# Nanobody design against a blue copper protein

The target is a blue (type 1) copper domain-containing protein from Gemmatimonadota.

Target sequence: MRTIRHSAVLGALLLAAACGGGEPKEAAKPEQAAQPAATGAVIEVIATTDDKGNYFEPKEITAKPGDVLRFKLVTGVHNVDFLPDSNPGKTGLPPASAFLQLPGQTIDIPLTFGEGDFYFQCDPHALLGMKGKVHVKK

Starting nanobody, numbered sequentially along the chain: QVQLQESGGGLVQAGGSLRLSCAASGTFSSISLVGWYRQAPGKERELVAGITRGGRTFYADSVKSRFTISRDNAKNTVYLQMNSLKPEDTAVYYCAAKYARDPDLDYWGQGTQVTVSS

Here is the predicted structure of the unmutated complex.
């Protein structure tokens, strides 16, 4: 099997395109950063540590193809990993994310890898219960 | 079903080294993640180090340059090499494993005491 690797790093030449100044459409989400061509809803999932432990909230999500999961750090140090061994038969899954370490940091995972049920975890905290699922339908 | 047995704990002077072993019985190939966790008296259990079936490793910041996790698939064993030990490393160390196809199914060892004296 050949593995194709990218030294990831964007080198995008970005010209600030004025979007025409329209009022941001609200979707029930607090903030929207400029994102590559997302066409679905943004669903926020917090990643946090408190007196209840380490967890994602919500832990279980129903979404549609093209939606974006926005993982937002509240407290602690967490990553997001759609661990391939726990997603058998799935392709196109994102690699394990870097760790979010500053409150308010986000990582966006576009749901572009097909319909199905997908498992994700925080790697250091999965064995302490920090696990989640997303059901992508329709 | 997997059973986990830790070994290699004990008393060691600061600056010394220990190697912990976590031997798994049963179907080791079904394990997606093995980790070492520790708990000092009165504290919550915390990550020390972990290794996925694919070999990717991760560490708590407090141990990152001093501890090394490794896996020997032929022996169904995961090791934690602990170098430059400090009194703050004193804890019960637990091995834990997560099943691949049932990610809610986790297994924990009974723990092994590590005590680092100055």
């Amino acid at each position: 099997m050949r593995t194709i690797r990218h030294s990831a790093v964007l080198g995008a030449l970005l010209l600030a395109a004025a979007c025409g100044g329209g009022e941001p459409k609200e979707a029930a989400k607090p903030e929207q950063a400029a994102q590559p061509a997302a066409t679905g809803a943004v669903i926020e999932v917090i990643a946090t540590t408190d007196d209840k432990g380490n967890y994602f909230e919500p832990k279980e999500i129903t979404a549609k193809p093209g939606d974006v999961l926005r993982f937002k750090l509240v407290t602690g140090v967490h990553n997001v990993d759609f661990l391939p061994d726990s997603n058998p038969g799935k392709t196109g899954l994102p690699p394990a994310s870097a760790f979010l370490q500053l409150p308010g940091q986000t990582i966006d995972i576009p749901l572009t890898f097909g319909e199905g049920d997908f498992y994700f975890q925080c790697d250091p905290h999965a064995l302490l219960g920090m696990k989640g699922k997303v059901h992508v339908k329709k | 079903q997997v059973q986990l047995q830790e070994s290699g704990g004990g008393l060691v002077q600061a600056g010394g080294s220990l190697r912990l072993s976590c031997a798994a019985s049963g179907t080791f190939s079904s394990i997606s993640l093995v980790g070492w966790y520790r708990q000092a008296p009165g504290k919550e259990r915390e990550l020390v180090a972990g290794i996925t079936r694919g070999g990717r490793t991760f560490y708590a910041d407090s141990v990152k340059s001093r501890f090394t996790i490794s896996r020997d698939n032929a022996k169904n064993t995961v090791y934690l090499q602990m170098n430059s030990l400090k009194p703050e490393d004193t804890a019960v160390y637990y091995c834990a494993a997560k099943y691949a196809r049932d990610p809610d199914l986790d297994y924990w060892g009974q723990g092994t005491q590590v005590t680092v004296s100055s």

All structures here are computed models, and the binding outcomes are predictions drawn from them, not measurements.

## 1. F58L and A96D

The binder's Phe58 (CDR2) rests against target Asp123 and Pro124, and its Ala96 (CDR3) against target Leu127. This mutant is expected to reduce affinity sharply.

The binder shifts: Leu58 meets target Phe99, and salt bridges to target Asp81 and Asp85 break. Asp96 still touches Leu127, where a charge is probably costly, though the two mutations are not separated.

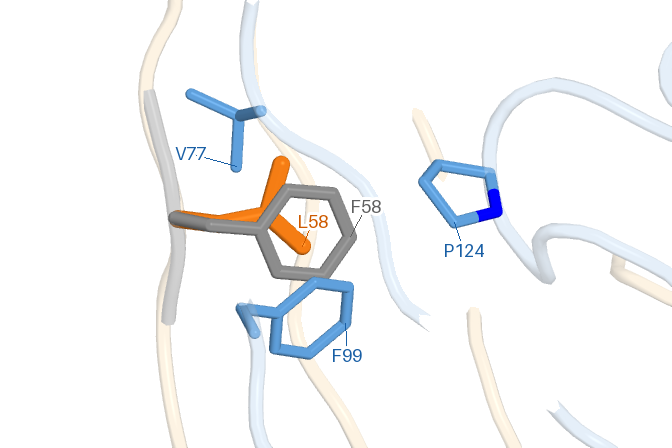
F58L near target Val77, Phe99 and Pro124, with the old binder laid onto the new pose (old side chain gray, new orange, target blue). Each close-up shows one of several predicted models, with close polar atoms joined by dashes; only those that persist from model to model count as bonds in the text.

## 2. F58I

Only Phe58 changes, giving up the ring that covers target Asp123 and Pro124. The calculation disfavors this mutation.

Ile58 reaches Asp123 alone, and binder Tyr37 loses its hydrogen bond to the Pro124 backbone. The smaller side chain probably leaves this patch underfilled in the present setting.

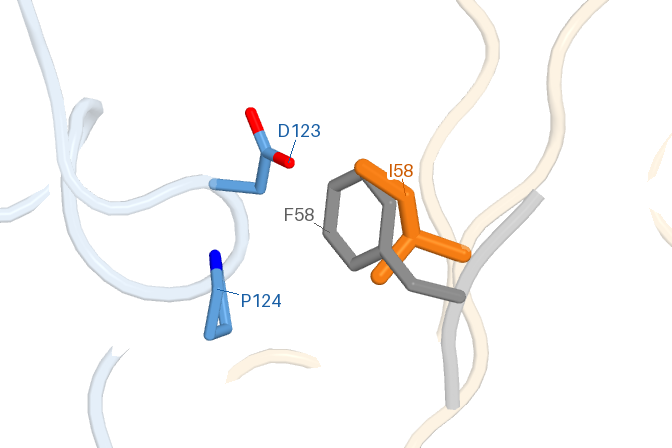
F58I beside target Asp123 and Pro124.

## 3. R101V

Binder Arg101 in CDR3 lies against target Pro88. Valine here is predicted to be harmless, with no real gain.

Val101 only grazes target Asp85, so the Pro88 contact seems dispensable. The starting sequence remains the working design.

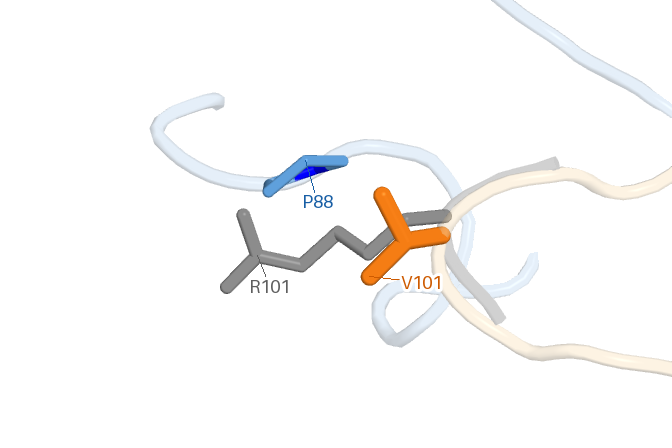
R101V near target Pro88.

## 4. R56I

Binder Arg56 in CDR2 forms salt bridges with target Asp81 and Asp123. Replacing it is expected to reduce affinity.

Ile56 just brushes target Phe99. A hydrocarbon side chain cannot pair with the two carboxylates, and new packing by binder Leu47 and Phe58 apparently fails to compensate.

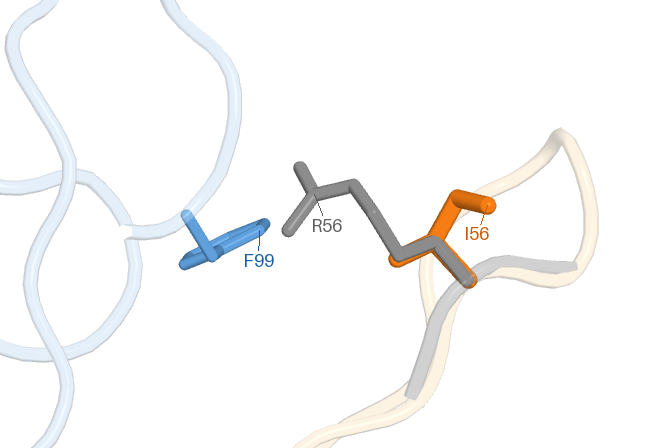
R56I near target Phe99, with the old binder laid onto the new pose.

## 5. R56K, F58L and R101E

In the binder, Arg56 bridges target Asp81 and Asp123, Phe58 covers Asp123 and Pro124, and Arg101 touches Pro88. The combination is predicted to be very harmful.

Lys56 keeps the charge but forms neither salt bridge, Leu58 retains only Asp123, and Glu101 has no lasting contact. Lysine may lack the reach and broad bonding head of arginine, but blame cannot be assigned to one mutation.

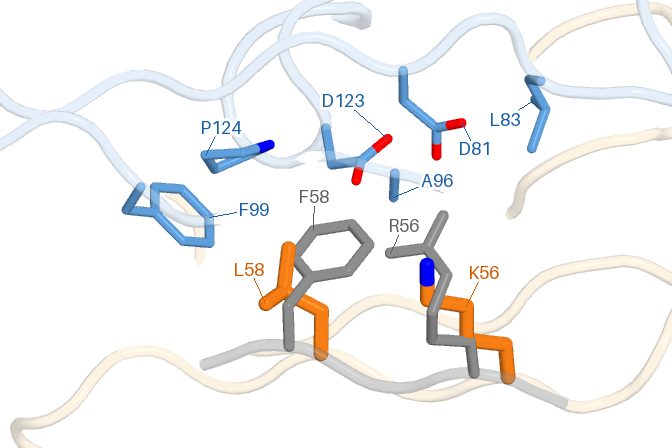
R56K and F58L among target Asp81, Leu83, Ala96, Phe99, Asp123 and Pro124.

## 6. L33V

Binder Leu33 in CDR1 sits against target Leu127. Shortening it is expected to leave affinity about the same.

Val33 touches target Asp123 instead. Binder Arg56 trades both salt bridges for a hydrogen bond to the backbone of target Ser97, while binder Ser32 and Thr52 gain packing. Gains and losses may cancel, and the mutation is not kept.

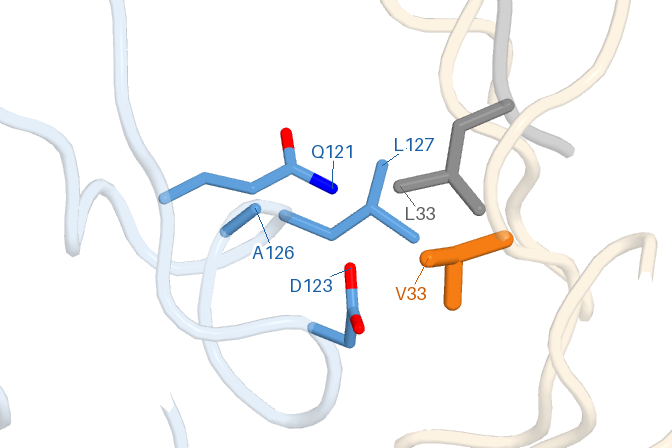
L33V near target Gln121, Asp123, Ala126 and Leu127.

## 7. S32R and G35F

Both binder residues are in CDR1, with Ser32 lightly touching target Leu83, Asp85 and Ser86, and Gly35 skimming Leu127. The calculation strongly disfavors the pair.

The binder docks differently, with Arg32 bridging target Asp81 and Asp123 and Phe35 against Phe99, Asp123 and Pro124. The added bulk probably does not fit the original arrangement.

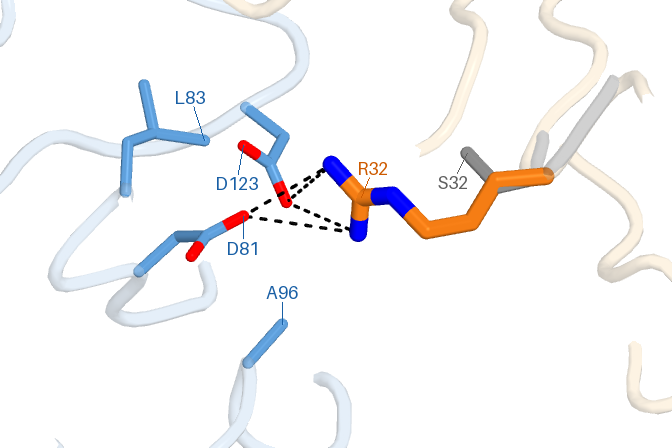
S32R near target Asp81, Leu83, Ala96 and Asp123, with the old binder laid onto the new pose.

## 8. P103T

Binder Pro103 in CDR3 leans on target Tyr119 and makes a backbone hydrogen bond to Lys131. Threonine is expected to enhance affinity, and this mutant becomes the working design.

Thr103 makes the same contacts, so they do not explain the gain. Removing proline's ring may let the loop settle more comfortably.

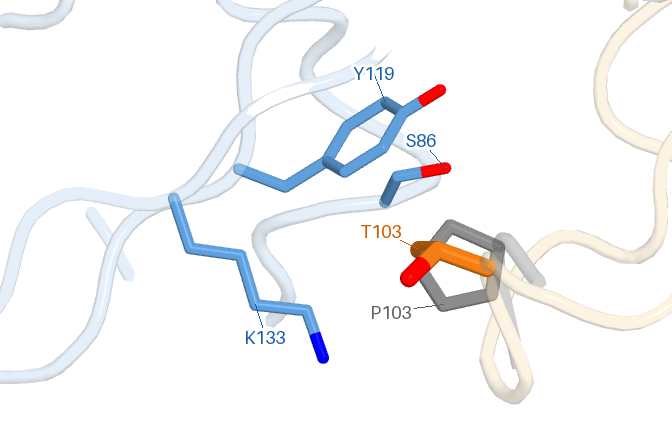
P103T near target Ser86, Tyr119 and Lys133.

## 9. K98L and D104S

In the binder's CDR3, Lys98 hydrogen-bonds to target Ser86 and lies along Tyr119 and Leu127. Asp104 now only skims target Lys131 and Lys133. The pair is predicted to be helpful, and both join the working design.

Leu98 keeps the Tyr119 and Leu127 packing, and Ser104 stays marginal. Binder Ser32 takes over the bond to Ser86 and also meets Asp85. An uncharged side chain plausibly suits this hydrophobic patch, although neither mutation is tested alone.

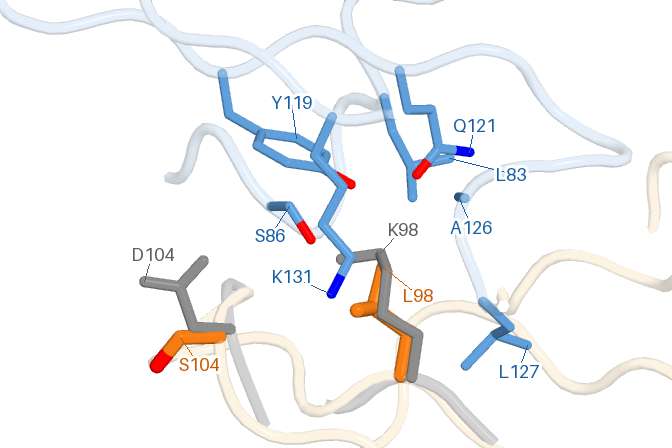
K98L and D104S among target Leu83, Ser86, Tyr119, Gln121, Ala126, Leu127 and Lys131.

## 10. F58I

With CDR3 altered, binder Phe58 still covers target Asp123 and Pro124. Isoleucine is predicted to be harmful in this background too.

Ile58 again misses Pro124, which supports the idea that losing this packing is costly.

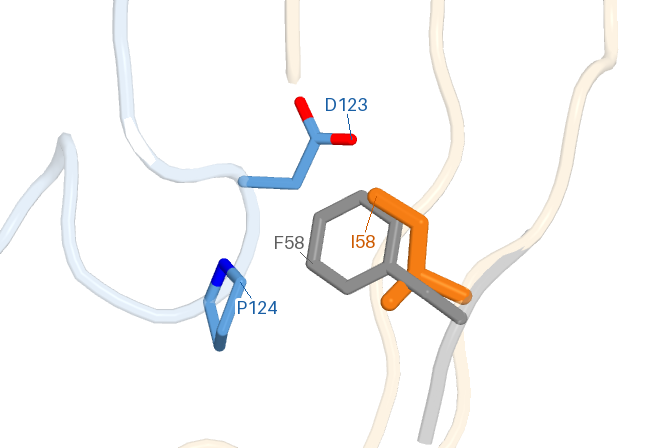
F58I next to target Asp123 and Pro124.

## 11. R56N and F58E

Binder Arg56 pairs with target Asp81 and Asp123, next to Phe58 on Asp123 and Pro124. A large drop in affinity is expected for this mutant.

No reliable docking emerges, so new contacts cannot be described. Removing a positive charge and adding a negative one beside two aspartates probably creates repulsion.

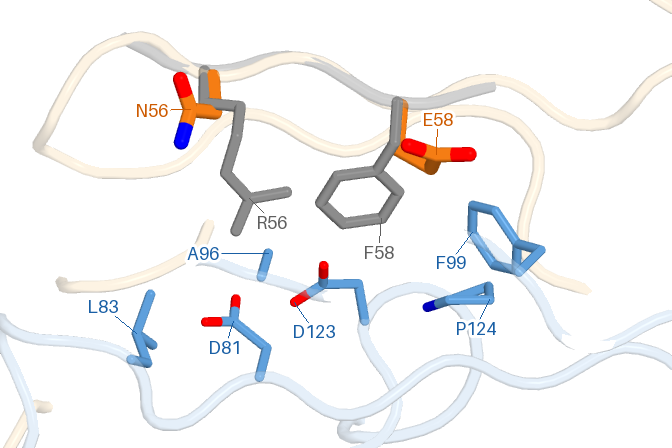
R56N and F58E laid onto the earlier pose, near target Asp81, Leu83, Ala96, Phe99, Asp123 and Pro124.

## 12. F58Y, Y99R and T103S

On the binder, Phe58 contacts target Asp123 and Pro124, Tyr99 (CDR3) grazes Ser86, and Thr103 engages Tyr119 and Lys131. The mutant is heavily disfavored by the calculation.

Tyr58 and Ser103 preserve their contacts, and Tyr58 adds a hydrogen bond to the Asp123 backbone. Arg99 finds no stable partner, and contacts made by binder Ser32, Thr52 and Leu98 are lost. Tyr99 might support the loop's shape, but the cause is unresolved.

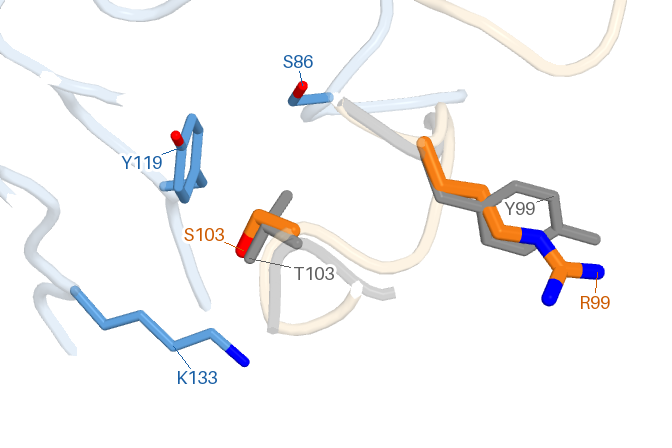
T103S and Y99R near target Ser86, Tyr119 and Lys133.

## 13. S32K and D106E

Binder Ser32 touches target Asp85 and bonds to Ser86. Binder Asp106 (CDR3) rests on target Leu127 and forms a salt bridge with Lys131. These mutations are expected to reduce affinity greatly.

The binder moves, Lys32 pairs with target Asp81 and Asp123, and Glu106 keeps only Leu127. As with arginine in mutant 7, a long cation at position 32 may pull the binder out of register, though neither is tested alone.

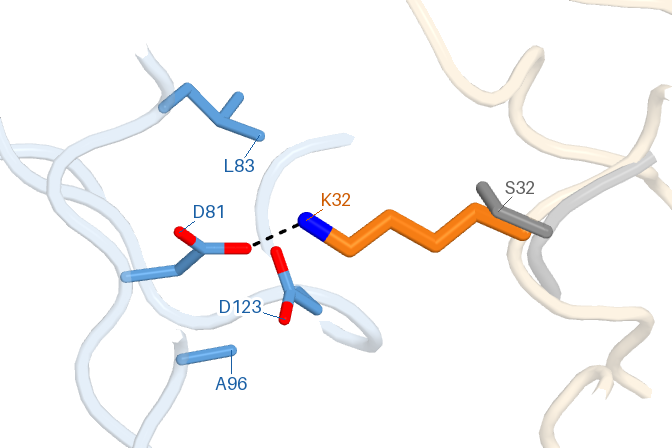
S32K near target Asp81, Leu83, Ala96 and Asp123, with the old binder laid onto the new pose.

## 14. R56H, S104Y and D106L

Binder Arg56 bridges target Asp81 and Asp123, Ser104 brushes Lys131, and Asp106 contacts Leu127 and Lys131. Together the mutations are predicted to be severely harmful.

The model gives no trustworthy placement. Losing Arg56 is a likely contributor, since histidine is shorter and mostly uncharged.

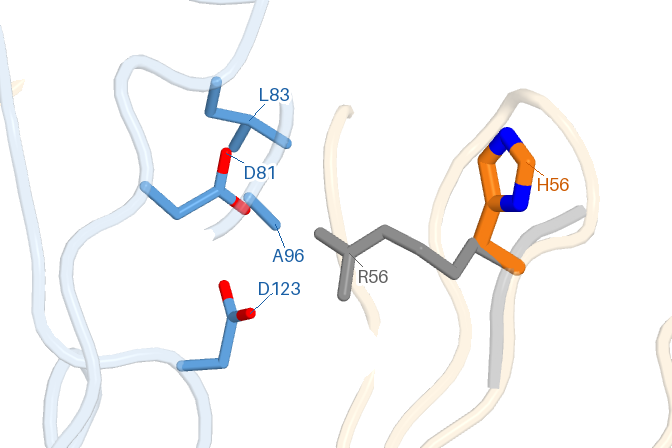
R56H laid onto the earlier pose, near target Asp81, Leu83, Ala96 and Asp123.

## 15. T52F, F58I and A100G

In the binder's CDR2, Thr52 touches target Leu83 and Phe58 covers Asp123 and Pro124. In CDR3, Ala100 skims target Asp85 and Ser86. The calculation favors this mutant, and all three mutations enter the working design.

Phe52 spans Leu83 and Asp123, Ile58 now reaches both Asp123 and Pro124, and the Gly100 backbone bonds to Ser86. Binder Ser32 switches its hydrogen bond to Asp85. Since F58I alone is disfavored twice, its partners probably compensate, perhaps because the new ring fills neighboring space. Their separate shares are unknown.

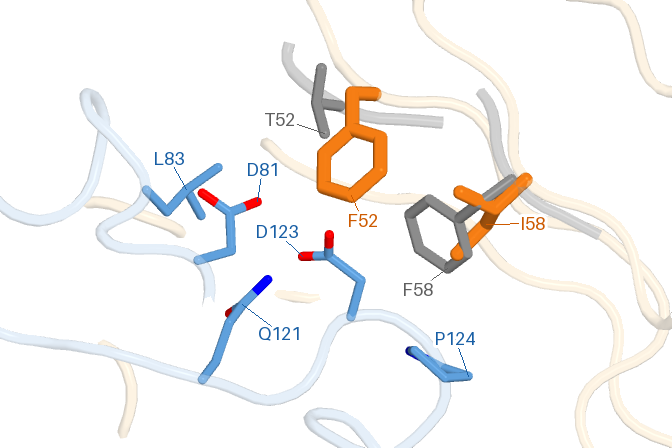
F58I and T52F among target Asp81, Leu83, Gln121, Asp123 and Pro124.

## 16. R56Y

Binder Arg56 still pairs with target Asp81 and Asp123. Tyrosine is expected to reduce affinity substantially.

Tyr56 lies on target Phe99 and hydrogen-bonds to Asp123, but the binder slides, parting its Ser32 from Asp85 and its Phe52 from Leu83. One neutral hydrogen bond seems a poor substitute for two salt bridges.

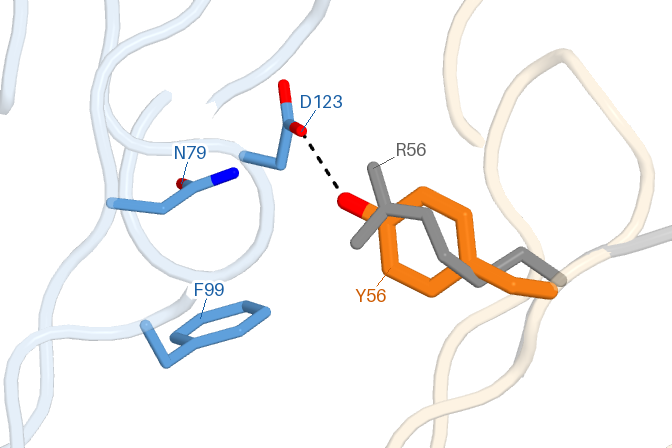
R56Y near target Asn79, Phe99 and Asp123, with the old binder laid onto the new pose.

## 17. D106T

Binder Asp106 touches target Leu127 and forms a salt bridge with Lys131. The calculation is essentially indifferent to this mutation, which is not kept.

Thr106 retains the packing without the salt bridge. That charge pair therefore seems minor, and its loss is unlikely to explain mutants 13 and 14.

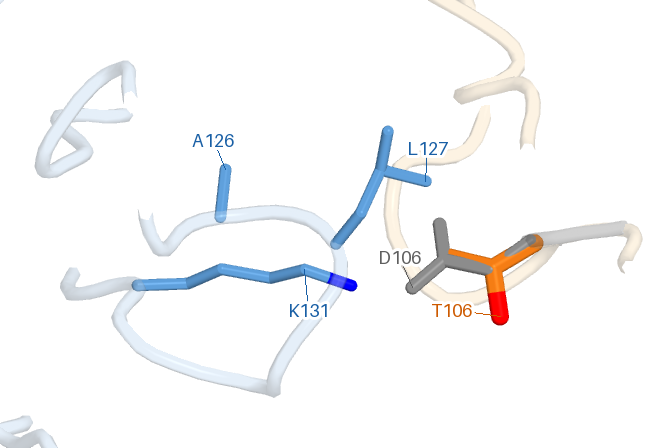
D106T near target Ala126, Leu127 and Lys131.

## The resulting design

The best design is mutant 15, carrying T52F, F58I, K98L, A100G, P103T and D104S. Its interface is modeled with confidence, and its predicted binding is far better than that of the start.

Final sequence: QVQLQESGGGLVQAGGSLRLSCAASGTFSSISLVGWYRQAPGKERELVAGIFRGGRTIYADSVKSRFTISRDNAKNTVYLQMNSLKPEDTAVYYCAALYGRDTSLDYWGQGTQVTVSS

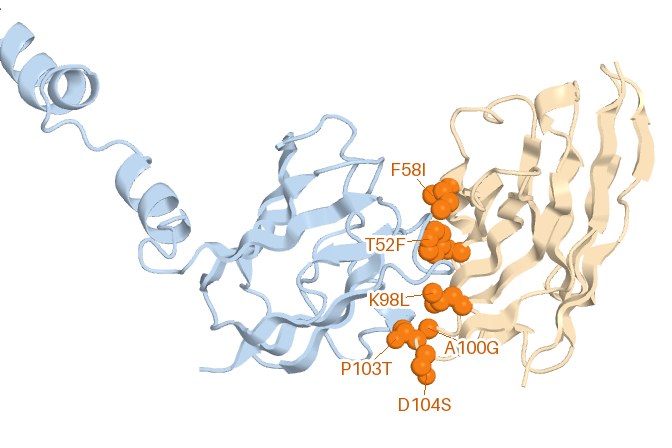
The whole final complex, with the target pale blue, the binder pale orange and side chains that differ from the start as orange spheres.

## What the target wants

The predictions favor a hydrophobic face over target Leu127 and Leu128, built from binder Leu33, Tyr37, Ala96, Leu98 and Trp108. They also favor covering target Leu83, Asp123 and Pro124, as binder Phe52 and Ile58 do together. Isoleucine at 58 is favored only in the company of Phe52 and Gly100.

For the target's acidic residues, the models prefer binder Arg56 against Asp81 and Asp123, and every mutant that replaces it is disfavored. Binder Arg53 and a small, polar Ser32 meet Asp85. In CDR3, Gly100 and Thr103 make backbone bonds to target Ser86 and Lys131, with threonine preferred over proline. Binder positions 33, 101 and 106 each tolerate a substitution.

Combinations with a long cation at binder position 32, bulk at 35, or an acid at 58 or 96 are all disfavored. New salt bridges or packing bring no predicted benefit in the mutants that shift the binder from its pose.